# Design review: a nanobody against a DUF1499 domain-containing protein

The target is a DUF1499 domain-containing protein from the PVC group of bacteria, possibly shown here as only one of its domains. The binder is a nanobody of 122 residues. Everything below, structures and binding effects alike, comes from computation; nothing was measured.

Target sequence: MCAQTFNSSRGVGLHDGRLTPCPSSPNCVCSQDADAAHAIAPLAFRGTAADAMRVLKQVLAGQPRVRVISETPNYLHAEFRTPLCRFVDDVEFLVMESEHVIHVRSASRVGYSDLGTNRRRVEALRREFAAVNR

Starting nanobody: QVQLQESGGGLVQAGGSLRLSCAAAGRIFSISLMGWFRQAPGKEREFVGTMDWGDGITYYADSVKGRFIISRDNAKNTVYLQMNSLKPEDTAVYYCAAYVVDASRGGSKYYWGQGTQVTVSS

Predicted starting complex, target first:
């Protein structure tokens, strides 16, 4: 069923305060990656890091099939599941106060190509976040 | 590679105004975010404001909201900071910062300008 068929989340978590670089497969985007195949813009925000985290959780709570897995004052990991529960994507957010942005990573656990799903997800979240964080 | 060049800094009396400019130059690139930070002597660099280049929405630090206005000239890849009602505590080096996607060199990067001094005298 929708059980945790794939418990391991490749590269989830912070290493030296940074998101994990994307693997070579095209089913990952990360705002801290430099290469064009995986790069994506970070999110802009106003206010404090705490304000950014509060708004982010509000946006995620409004999304279907999303579960927040872990969070700290500046980091959040959520799972996004497809409607058929066959695939799980990991979405991570890192508030970086020195740049005043939210870095984001969105990656599929399985498969090779995501047909642009992770990139479209981040862009949709960007729009929802901006609508709330004005 | 992209370079950011600030201009418009200087000395101004409290209550006065200044307008800073920052232009992004380079080969094939697109701007995602572009804005301003500042650093006063002995303090950490702090956020002033930024613009999301996609939708034009601006974000400001509370200390400057209502007094500073970010605008752009999209055709010139230039962001502006109109600073009004200046106070001595606005004295700082102002840095332009941009998040840029450089398709020709395989990457996204956060670029910083060299900074321009703004001094507000009482």
């Amino acid at each position: 069923m929708c059980a945790q068929t794939f418990n391991s989340s490749r590269g989830v978590g912070l290493h030296d305060g940074r998101l994990t670089p994307c693997p070579s497969s095209p089913n990952c985007v990360c705002s801290q990656d430099a290469d064009a195949a995986h790069a994506i813009a970070p999110l802009a925000f106003r206010g404090t890091a705490a304000d950014a985290m509060r708004v982010l959780k509000q946006v995620l709570a409004g999304q279907p099939r999303v579960r927040v897995i872990s969070e700290t004052p500046n980091y959040l990991h959520a799972e996004f599941r497809t409607p058929l529960c066959r695939f799980v994507d990991d979405v991570e957010f890192l508030v970086m106060e020195s740049e005043h942005v939210i870095h984001v990573r969105s990656a599929s656990r399985v498969g090779y190509s995501d047909l642009g799903t992770n990139r479209r997800r981040v862009e949709a979240l960007r729009r929802e976040f901006a609508a709330v964080n004005r | 590679q992209v370079q950011l060049q600030e201009s418009g800094g200087g000395l101004v009396q409290a209550g006065g105004s200044l307008r800073l400019s920052c232009a992004a130059a380079g080969r094939i690139f697109s701007i995602s975010l572009m804005g301003w930070f500042r650093q006063a002597p002995g303090k950490e660099r702090e956020f002033v404001g930024t613009m999301d280049w996609g939708d034009g929405i601006t974000y400001y630090a509370d200390s400057v909201k209502g007094r500073f206005i970010i605008s752009r000239d999209n055709a010139k890849n230039t962001v502006y900071l109109q600073m009004n009602s200046l106070k001595p505590e606005d004295t700082a080096v102002y840095y332009c910062a941009a998040y840029v996607v450089d398709a020709s060199r395989g990457g996204s990067k956060y670029y910083w300008g060299q900074g321009t001094q703004v001094t507000v005298s009482s």

Numbering runs sequentially along each chain, so nanobody positions do not follow an antibody scheme.

In the starting model, CDR3 does much of the work. The binder's Y99 hydrogen-bonds to the backbone of the target's S31 and packs on its P42. G106, G107 and S108 pair backbone to backbone with the target's A34 and D35, and Y110 hydrogen-bonds to the backbone of the target's E99 while packing against that residue. CDR2 adds Y59, which lies on the target's A44, F45 and R46, and I57, which touches R134. L33 in CDR1 rests on A44, and the framework residues F37 and F47 pack around E99 and H100. The target surface is therefore mixed: small hydrophobic residues, exposed loop backbone and a few charges.

Each variant below is built on the best design so far, called the baseline.

## 1. Y99A

This mutation shortens a CDR3 tyrosine to alanine. In the baseline, Y99 packs on the target's P42 and its side chain hydrogen-bonds to the backbone of S31.

Y99A is predicted to impair binding severely, and the baseline stays. The model gives no trustworthy placement for A99, so its new contacts are unknown. The likely reason is that alanine has neither the ring to cover P42 nor a polar group to reach S31.

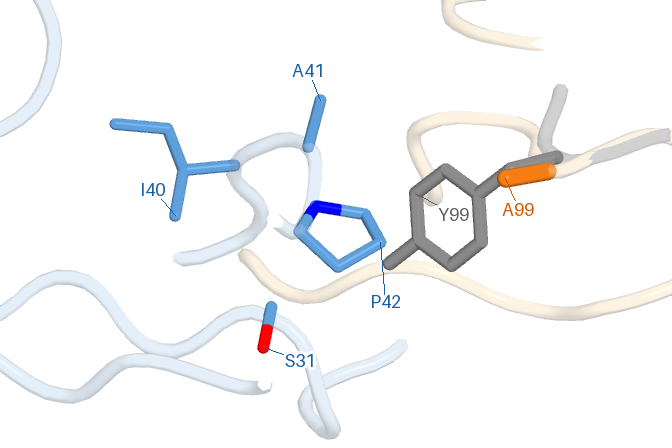
Y99A laid onto the baseline's pose, with the old side chain in gray, the new one in orange and the target's S31, I40, A41 and P42 in blue. In every panel, a dashed line is a polar contact in that particular model; some don't hold up in repeat predictions, and the text doesn't count them.

## 2. Y59N and Y110L

Two tyrosines change together. Y59, in CDR2, packs on the target's A44, F45 and R46. Y110, late in CDR3, packs on E99 and hydrogen-bonds to its backbone.

Predicted affinity is far lower, so neither mutation is carried forward. No dependable interface is modelled for N59 or L110. Both changes remove an aromatic ring, which probably costs contact area, but this pair cannot show which loss matters more.

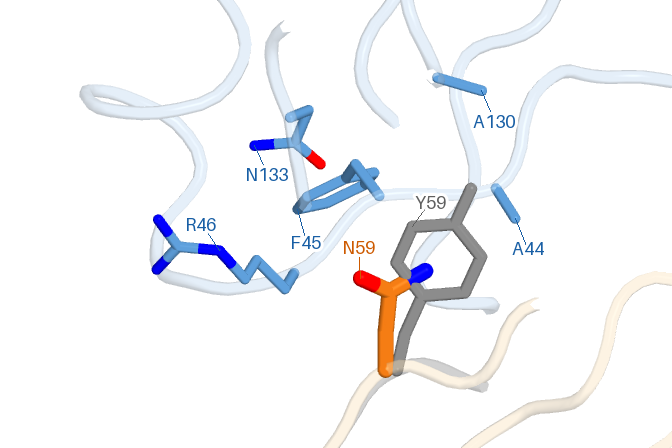
Y59N laid onto the baseline's pose, with the target's A44, F45, R46, A130 and N133.

## 3. Y99S and S108A

Both mutations are in CDR3. Y99 covers the target's P42 and bonds to the backbone of S31, while S108 pairs with A34 through its backbone.

Together they are predicted to impair binding by a large margin, and the baseline is unchanged. The new contacts cannot be read with confidence. Serine keeps a hydroxyl at position 99 but loses the ring, so the polar group alone may not be enough there. The share owed to S108A remains open.

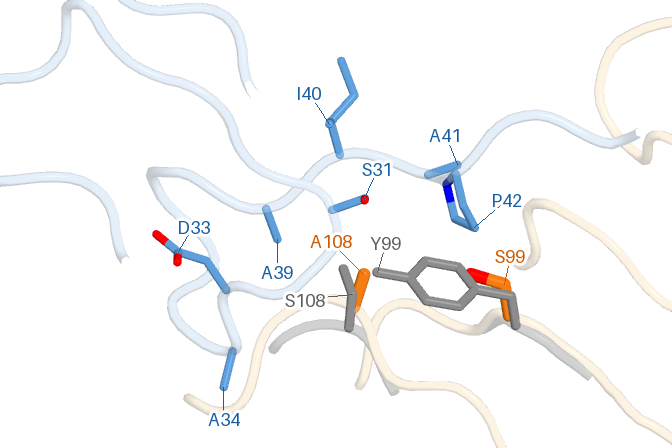
Y99S and S108A, with the target's S31, D33, A34, A39, I40, A41 and P42.

## 4. G107L

Here a CDR3 glycine gains a leucine side chain. G107 meets the target through its backbone, which pairs with that of A34.

Predicted affinity is essentially unchanged, and the baseline is kept. L107 holds the same backbone pairing with A34, which probably explains the neutral result: the contact that matters here does not depend on the side chain.

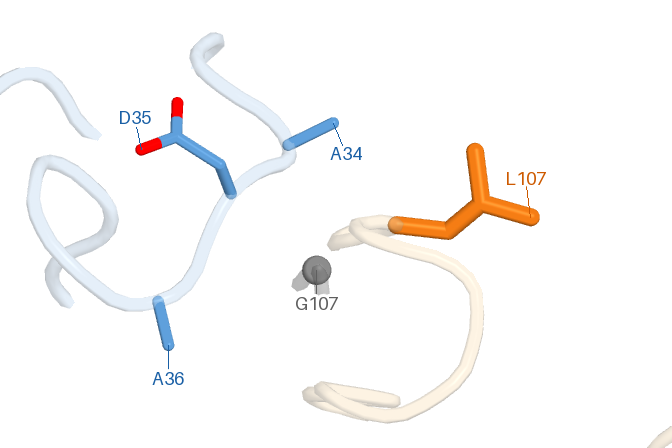
G107L, with the target's A34, D35 and A36.

## 5. I57L

This CDR2 mutation exchanges one hydrophobic side chain for another of the same size. I57 packs on the target's R134.

The variant is predicted to bind about as well as the baseline, which remains in place. L57 still packs on R134, as might be expected from such a conservative change.

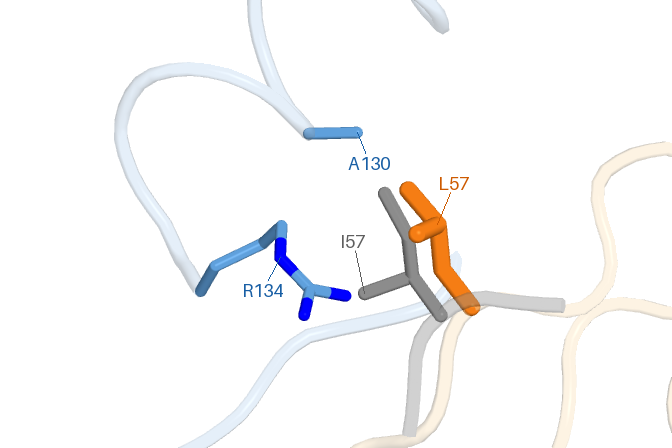
I57L, with the target's A130 and R134.

## 6. L33N

L33, in CDR1, packs on the target's A44. The mutation puts a polar asparagine in its place.

Predicted affinity drops sharply, and L33 is retained. The model does not settle on a usable position for N33. A plausible reason is polarity, since asparagine is a poor match for a hydrophobic contact with alanine.

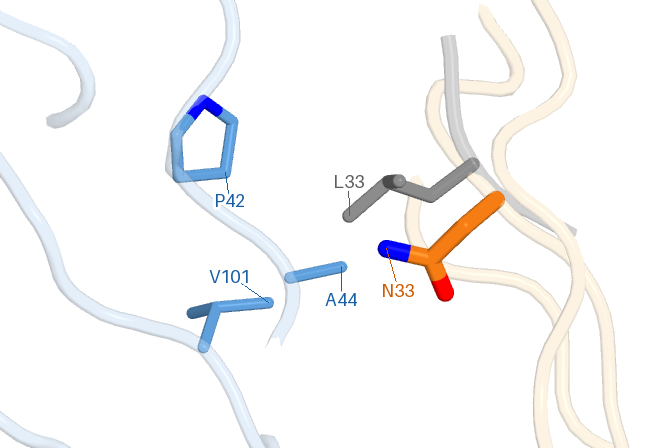
L33N, with the target's P42, A44 and V101.

## 7. Y99K and Y110L

Both CDR3 tyrosines change at once. Y99 serves the target's P42 and the backbone of S31; Y110 serves E99, by packing and by a hydrogen bond to its backbone.

This pair is predicted to impair binding greatly, and the baseline stands. Neither new residue has a reliably modelled contact. Lysine is long and polar but has no ring, so length alone may not replace Y99. With Y110L present too, the blame cannot be divided.

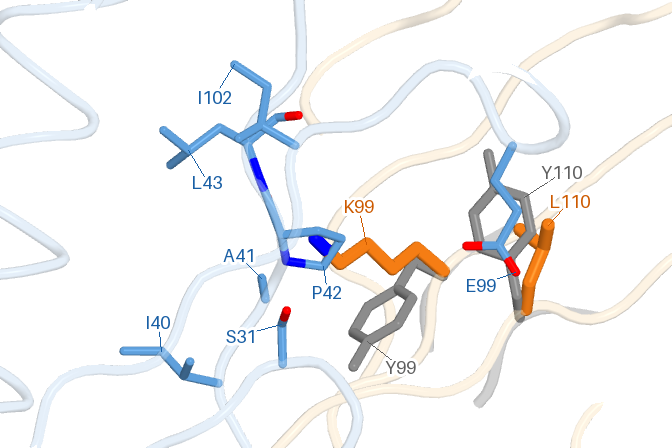
Y99K and Y110L laid onto the baseline's pose, with the target's S31, I40, A41, P42, L43, E99 and I102.

## 8. V101L and D102G

These neighbors sit in the middle of CDR3. Neither V101 nor D102 of the binder has a steady contact with the target. The mutations lengthen the first side chain and remove the second.

The variant is predicted to improve binding, and both mutations enter the baseline. L101 now makes a light contact with the target's A39, while G102 still makes none that lasts. The contacts explain little of the gain, and the two mutations are not separated.

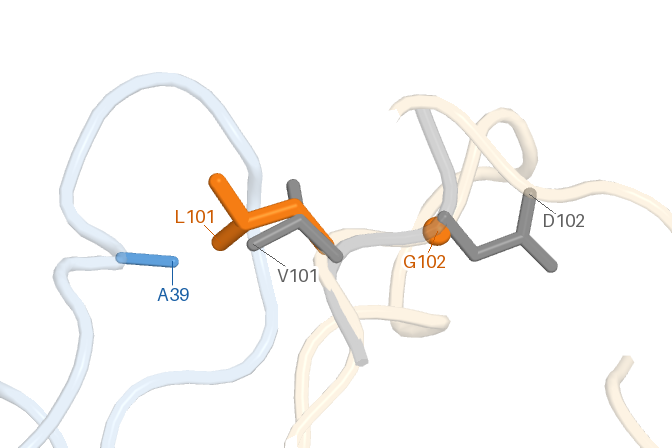
V101L and D102G, with the target's A39.

## 9. I57V and Y59L

Both mutations are in CDR2. In the new baseline I57 no longer has a steady target contact, whereas Y59 still packs on the target's A44, F45 and R46.

Predicted affinity is lower, clearly though not drastically, and the baseline holds. L59 keeps A44 and F45 but loses R46. Elsewhere, the binder's F47 gains R46, D52 forms a salt bridge with R126 and L101 packs on I40, while F37 loses E99. The smaller, non-aromatic side chain at 59 is a likely contributor, but I57V changed alongside it.

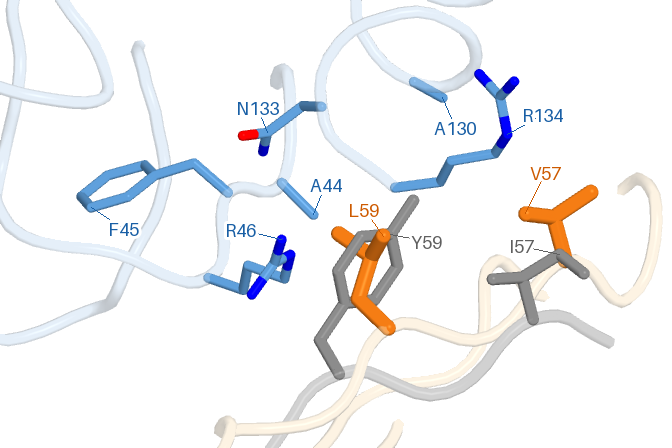
Y59L and I57V, with the target's A44, F45, R46, A130, N133 and R134.

## 10. L33R

Position 33 now receives a long, positively charged arginine in place of the leucine that packs on the target's A44.

This is predicted to impair binding heavily, so L33 stays. No clear set of contacts emerges for R33. Charge is the probable problem, because a small hydrophobic patch offers it little compensation.

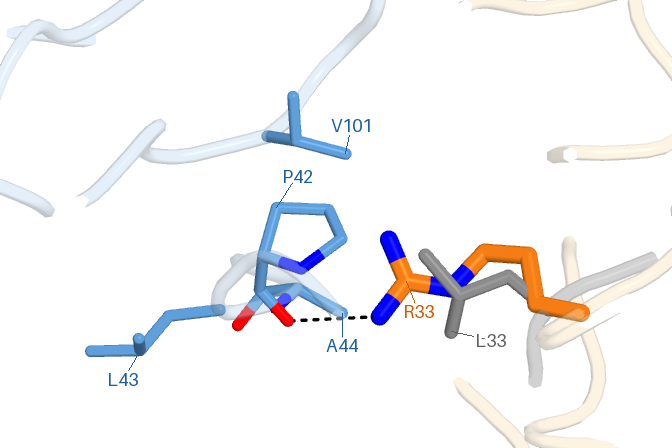
L33R, with the target's P42, L43, A44 and V101.

## 11. I57Y and Y59D

In CDR2, a tyrosine appears at 57, where I57 has no steady contact, and disappears from 59, where Y59 packs on the target's A44, F45 and R46.

Predicted affinity is much lower, and the baseline is not replaced. The new contacts are unresolved. An acidic residue near R46 might look attractive on charge alone, but D59 lacks the ring that covers A44 and F45, which may outweigh it. I57Y could also contribute.

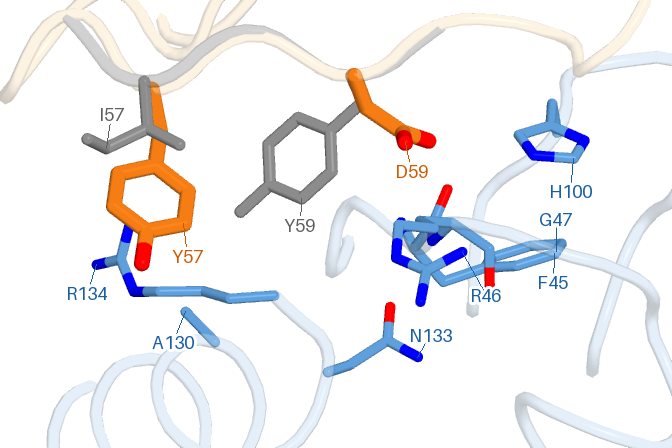
Y59D and I57Y laid onto the baseline's pose, with the target's F45, R46, G47, H100, A130, N133 and R134.

## 12. L33M and G107I

L33 in CDR1 packs on the target's A44, and G107 in CDR3 only grazes A34. Both become larger or more flexible hydrophobic residues.

The pair leaves predicted affinity about where it was, and the baseline is kept. M33 packs on the target's A44 and V101, and I107 on D33 and A34. These extra contacts bring no predicted gain. Methionine probably suits position 33 because it is still hydrophobic, though a small effect from either mutation could be hidden by the other.

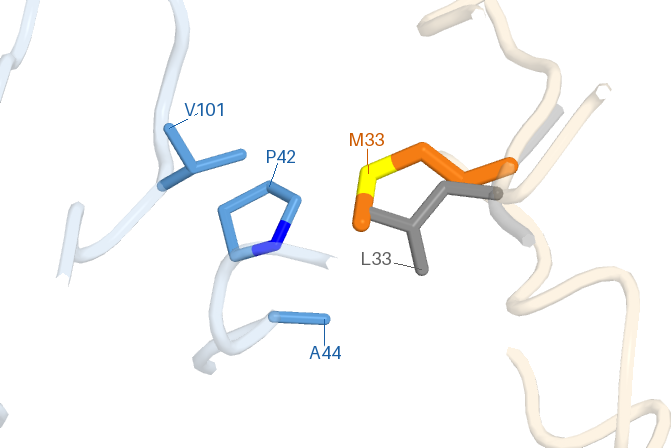
L33M, with the target's P42, A44 and V101.

## 13. Y110D

This single mutation replaces Y110, which packs on the target's E99 and hydrogen-bonds to its backbone, with aspartate.

It is predicted to impair binding to a large degree, and Y110 remains. D110 has no confidently modelled contacts. Besides losing the ring, the mutation sets a negative charge near the negative E99, a likely source of repulsion.

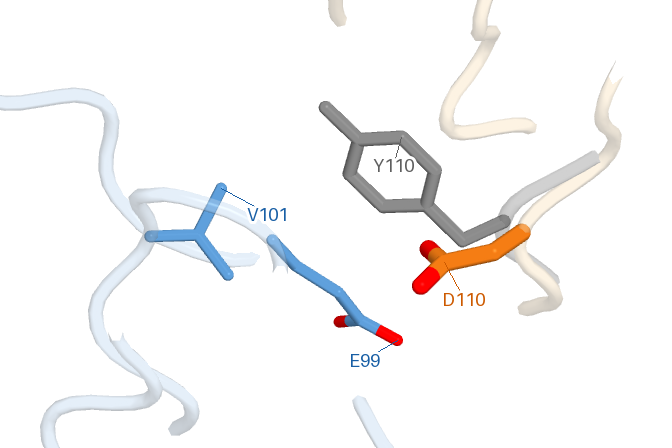
Y110D laid onto the baseline's pose, with the target's E99 and V101.

## 14. L33Y and Y110W

Aromatic side chains are placed at both positions. L33 packs on the target's A44; Y110 packs on E99 and bonds to its backbone.

The variant is predicted to improve binding, and both mutations join the baseline. Y33 packs on P42 and A44 and hydrogen-bonds to their backbones. W110 packs on E99 and hydrogen-bonds to it. The binder's D52 also bridges to R126, L101 packs on I40 and S108 pairs with D33, while F37 loses H100. More aromatic surface is a reasonable explanation, but which mutation supplies the gain is not yet clear.

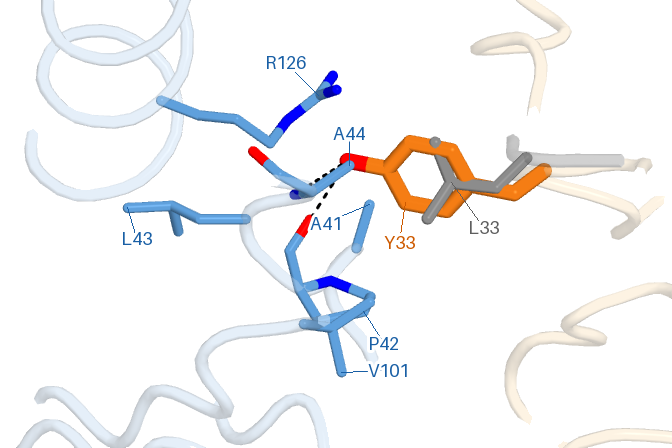
L33Y, with the target's A41, P42, L43, A44, V101 and R126.

## 15. S108L

S108, in CDR3, pairs backbone to backbone with the target's D33 and A34, and its side chain hydrogen-bonds to the backbone of A34. Leucine replaces it.

Predicted affinity falls a long way, and S108 is retained. The modelled pose shifts: L108 pairs with S31 instead and packs on I40. The binder's T58 loses its backbone bond to R46, Y59 loses F45, and K65 comes near the like-charged R46. A bulky, nonpolar side chain probably does not fit where the small, polar serine did.

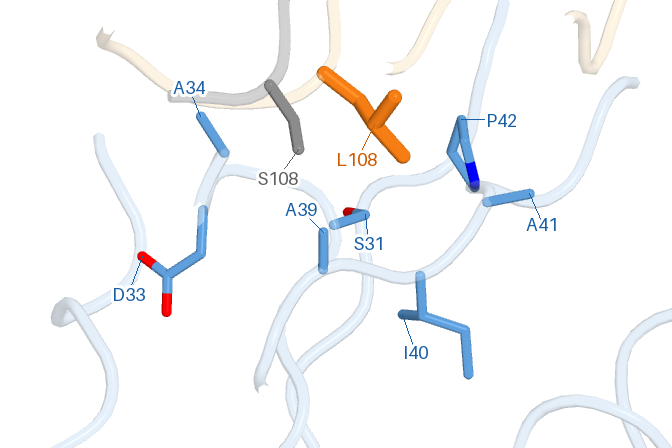
S108L, with the target's S31, D33, A34, A39, I40, A41 and P42.

## 16. Y33L

This mutation returns position 33 to leucine while W110 stays. Y33 packs on the target's P42 and A44 and hydrogen-bonds to both backbones.

Y33L is predicted to improve binding, and it becomes part of the baseline. L33 only lightly meets P42, A44 and the target's V101, so the contacts do not explain the gain. The comparison is still informative: this design differs from the baseline before L33Y and Y110W only by Y110W, which therefore accounts for a predicted improvement on its own.

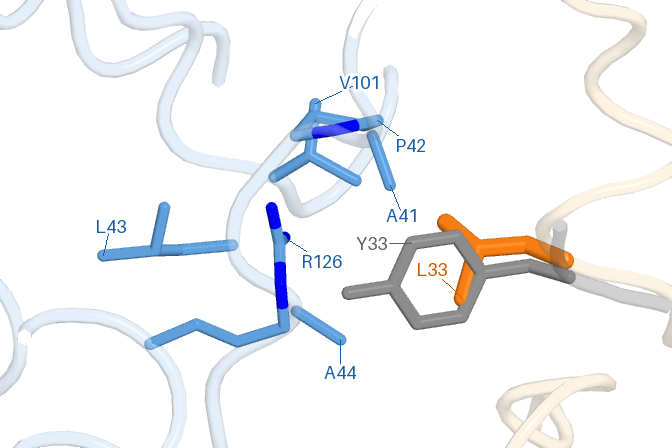
Y33L, with the target's A41, P42, L43, A44, V101 and R126.

## 17. G102R

G102, in CDR3, lies lightly against the target's A34, D35, A36 and A39. The mutation adds a large, positive side chain.

Predicted affinity is lower, a plain loss, and G102 is kept. R102 packs on A36 and hydrogen-bonds to its backbone, yet it also comes close to the target's R119, and S108 loses its pairing with D33. Repulsion between the two arginines may outweigh the new contacts.

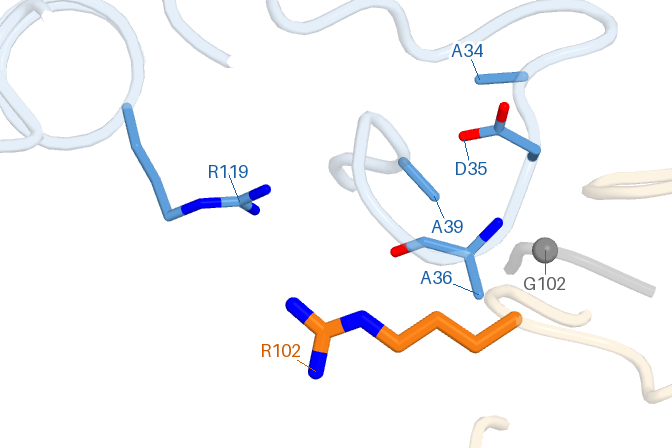
G102R, with the target's A34, D35, A36, A39 and R119.

## 18. Y59L and S108P

Y59 in CDR2 packs on the target's A44, F45 and R46. S108 in CDR3 pairs with D33 and A34 and reaches the backbone of A34 with its side chain.

The pair is predicted to impair binding strongly, and the baseline is left as it was. The pose shifts. L59 packs on A44, F45 and R134, and P108 on S31 and Q32, without the earlier pairing. New contacts by L33, F47 and D62 accompany losses by F37, T58 and Y99. Proline's limited capacity for backbone hydrogen bonding is a likely factor, although Y59L may add to the damage.

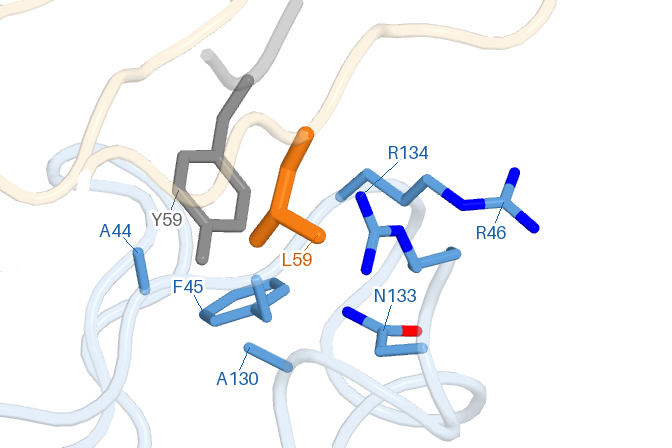
Y59L, with the target's A44, F45, R46, A130, N133 and R134.

## The best design

The best design is the one reached with Y33L. It differs from the start by V101L, D102G and Y110W, and its predicted affinity is far higher.

Final nanobody: QVQLQESGGGLVQAGGSLRLSCAAAGRIFSISLMGWFRQAPGKEREFVGTMDWGDGITYYADSVKGRFIISRDNAKNTVYLQMNSLKPEDTAVYYCAAYVLGASRGGSKWYWGQGTQVTVSS

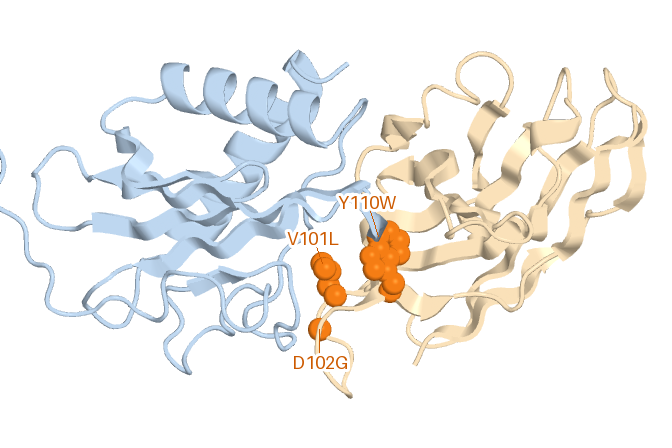
The whole final complex, with the target in pale blue, the binder in pale orange and the side chains that differ from the start as orange spheres.

## What this target wants from a binder

The predictions favor a tyrosine at 99, where a ring covers the target's P42 and a polar group reaches the backbone of S31. Alanine alone is strongly disfavored there; serine and lysine also fare badly, but only in pairs. Position 110 wants a large aromatic beside E99. Tryptophan is preferred to tyrosine, and aspartate is to be avoided.

At 108, the predictions favor a small serine that lets the backbone pair with D33 and A34. Leucine is harmful by itself, while alanine and proline were seen only with other mutations. Tyrosine looks best at 59, against A44, F45 and R46, though every replacement there came with a second change.

Position 33 suits a hydrophobic side chain of moderate size near A44: leucine is favored, asparagine and arginine are not, and tyrosine's extra hydrogen bonds bring no predicted advantage over leucine. Leucine at 101 and glycine at 102 are favored as a pair, and arginine at 102 is not, perhaps because R119 is near. Positions 57 and 107 look more forgiving, since leucine is neutral at each.

The broader lesson is that a longer list of contacts does not guarantee a better prediction. Protecting the tyrosine at 99, the aromatic at 110 and the backbone pairing around 108 appears to matter more than adding new contacts elsewhere.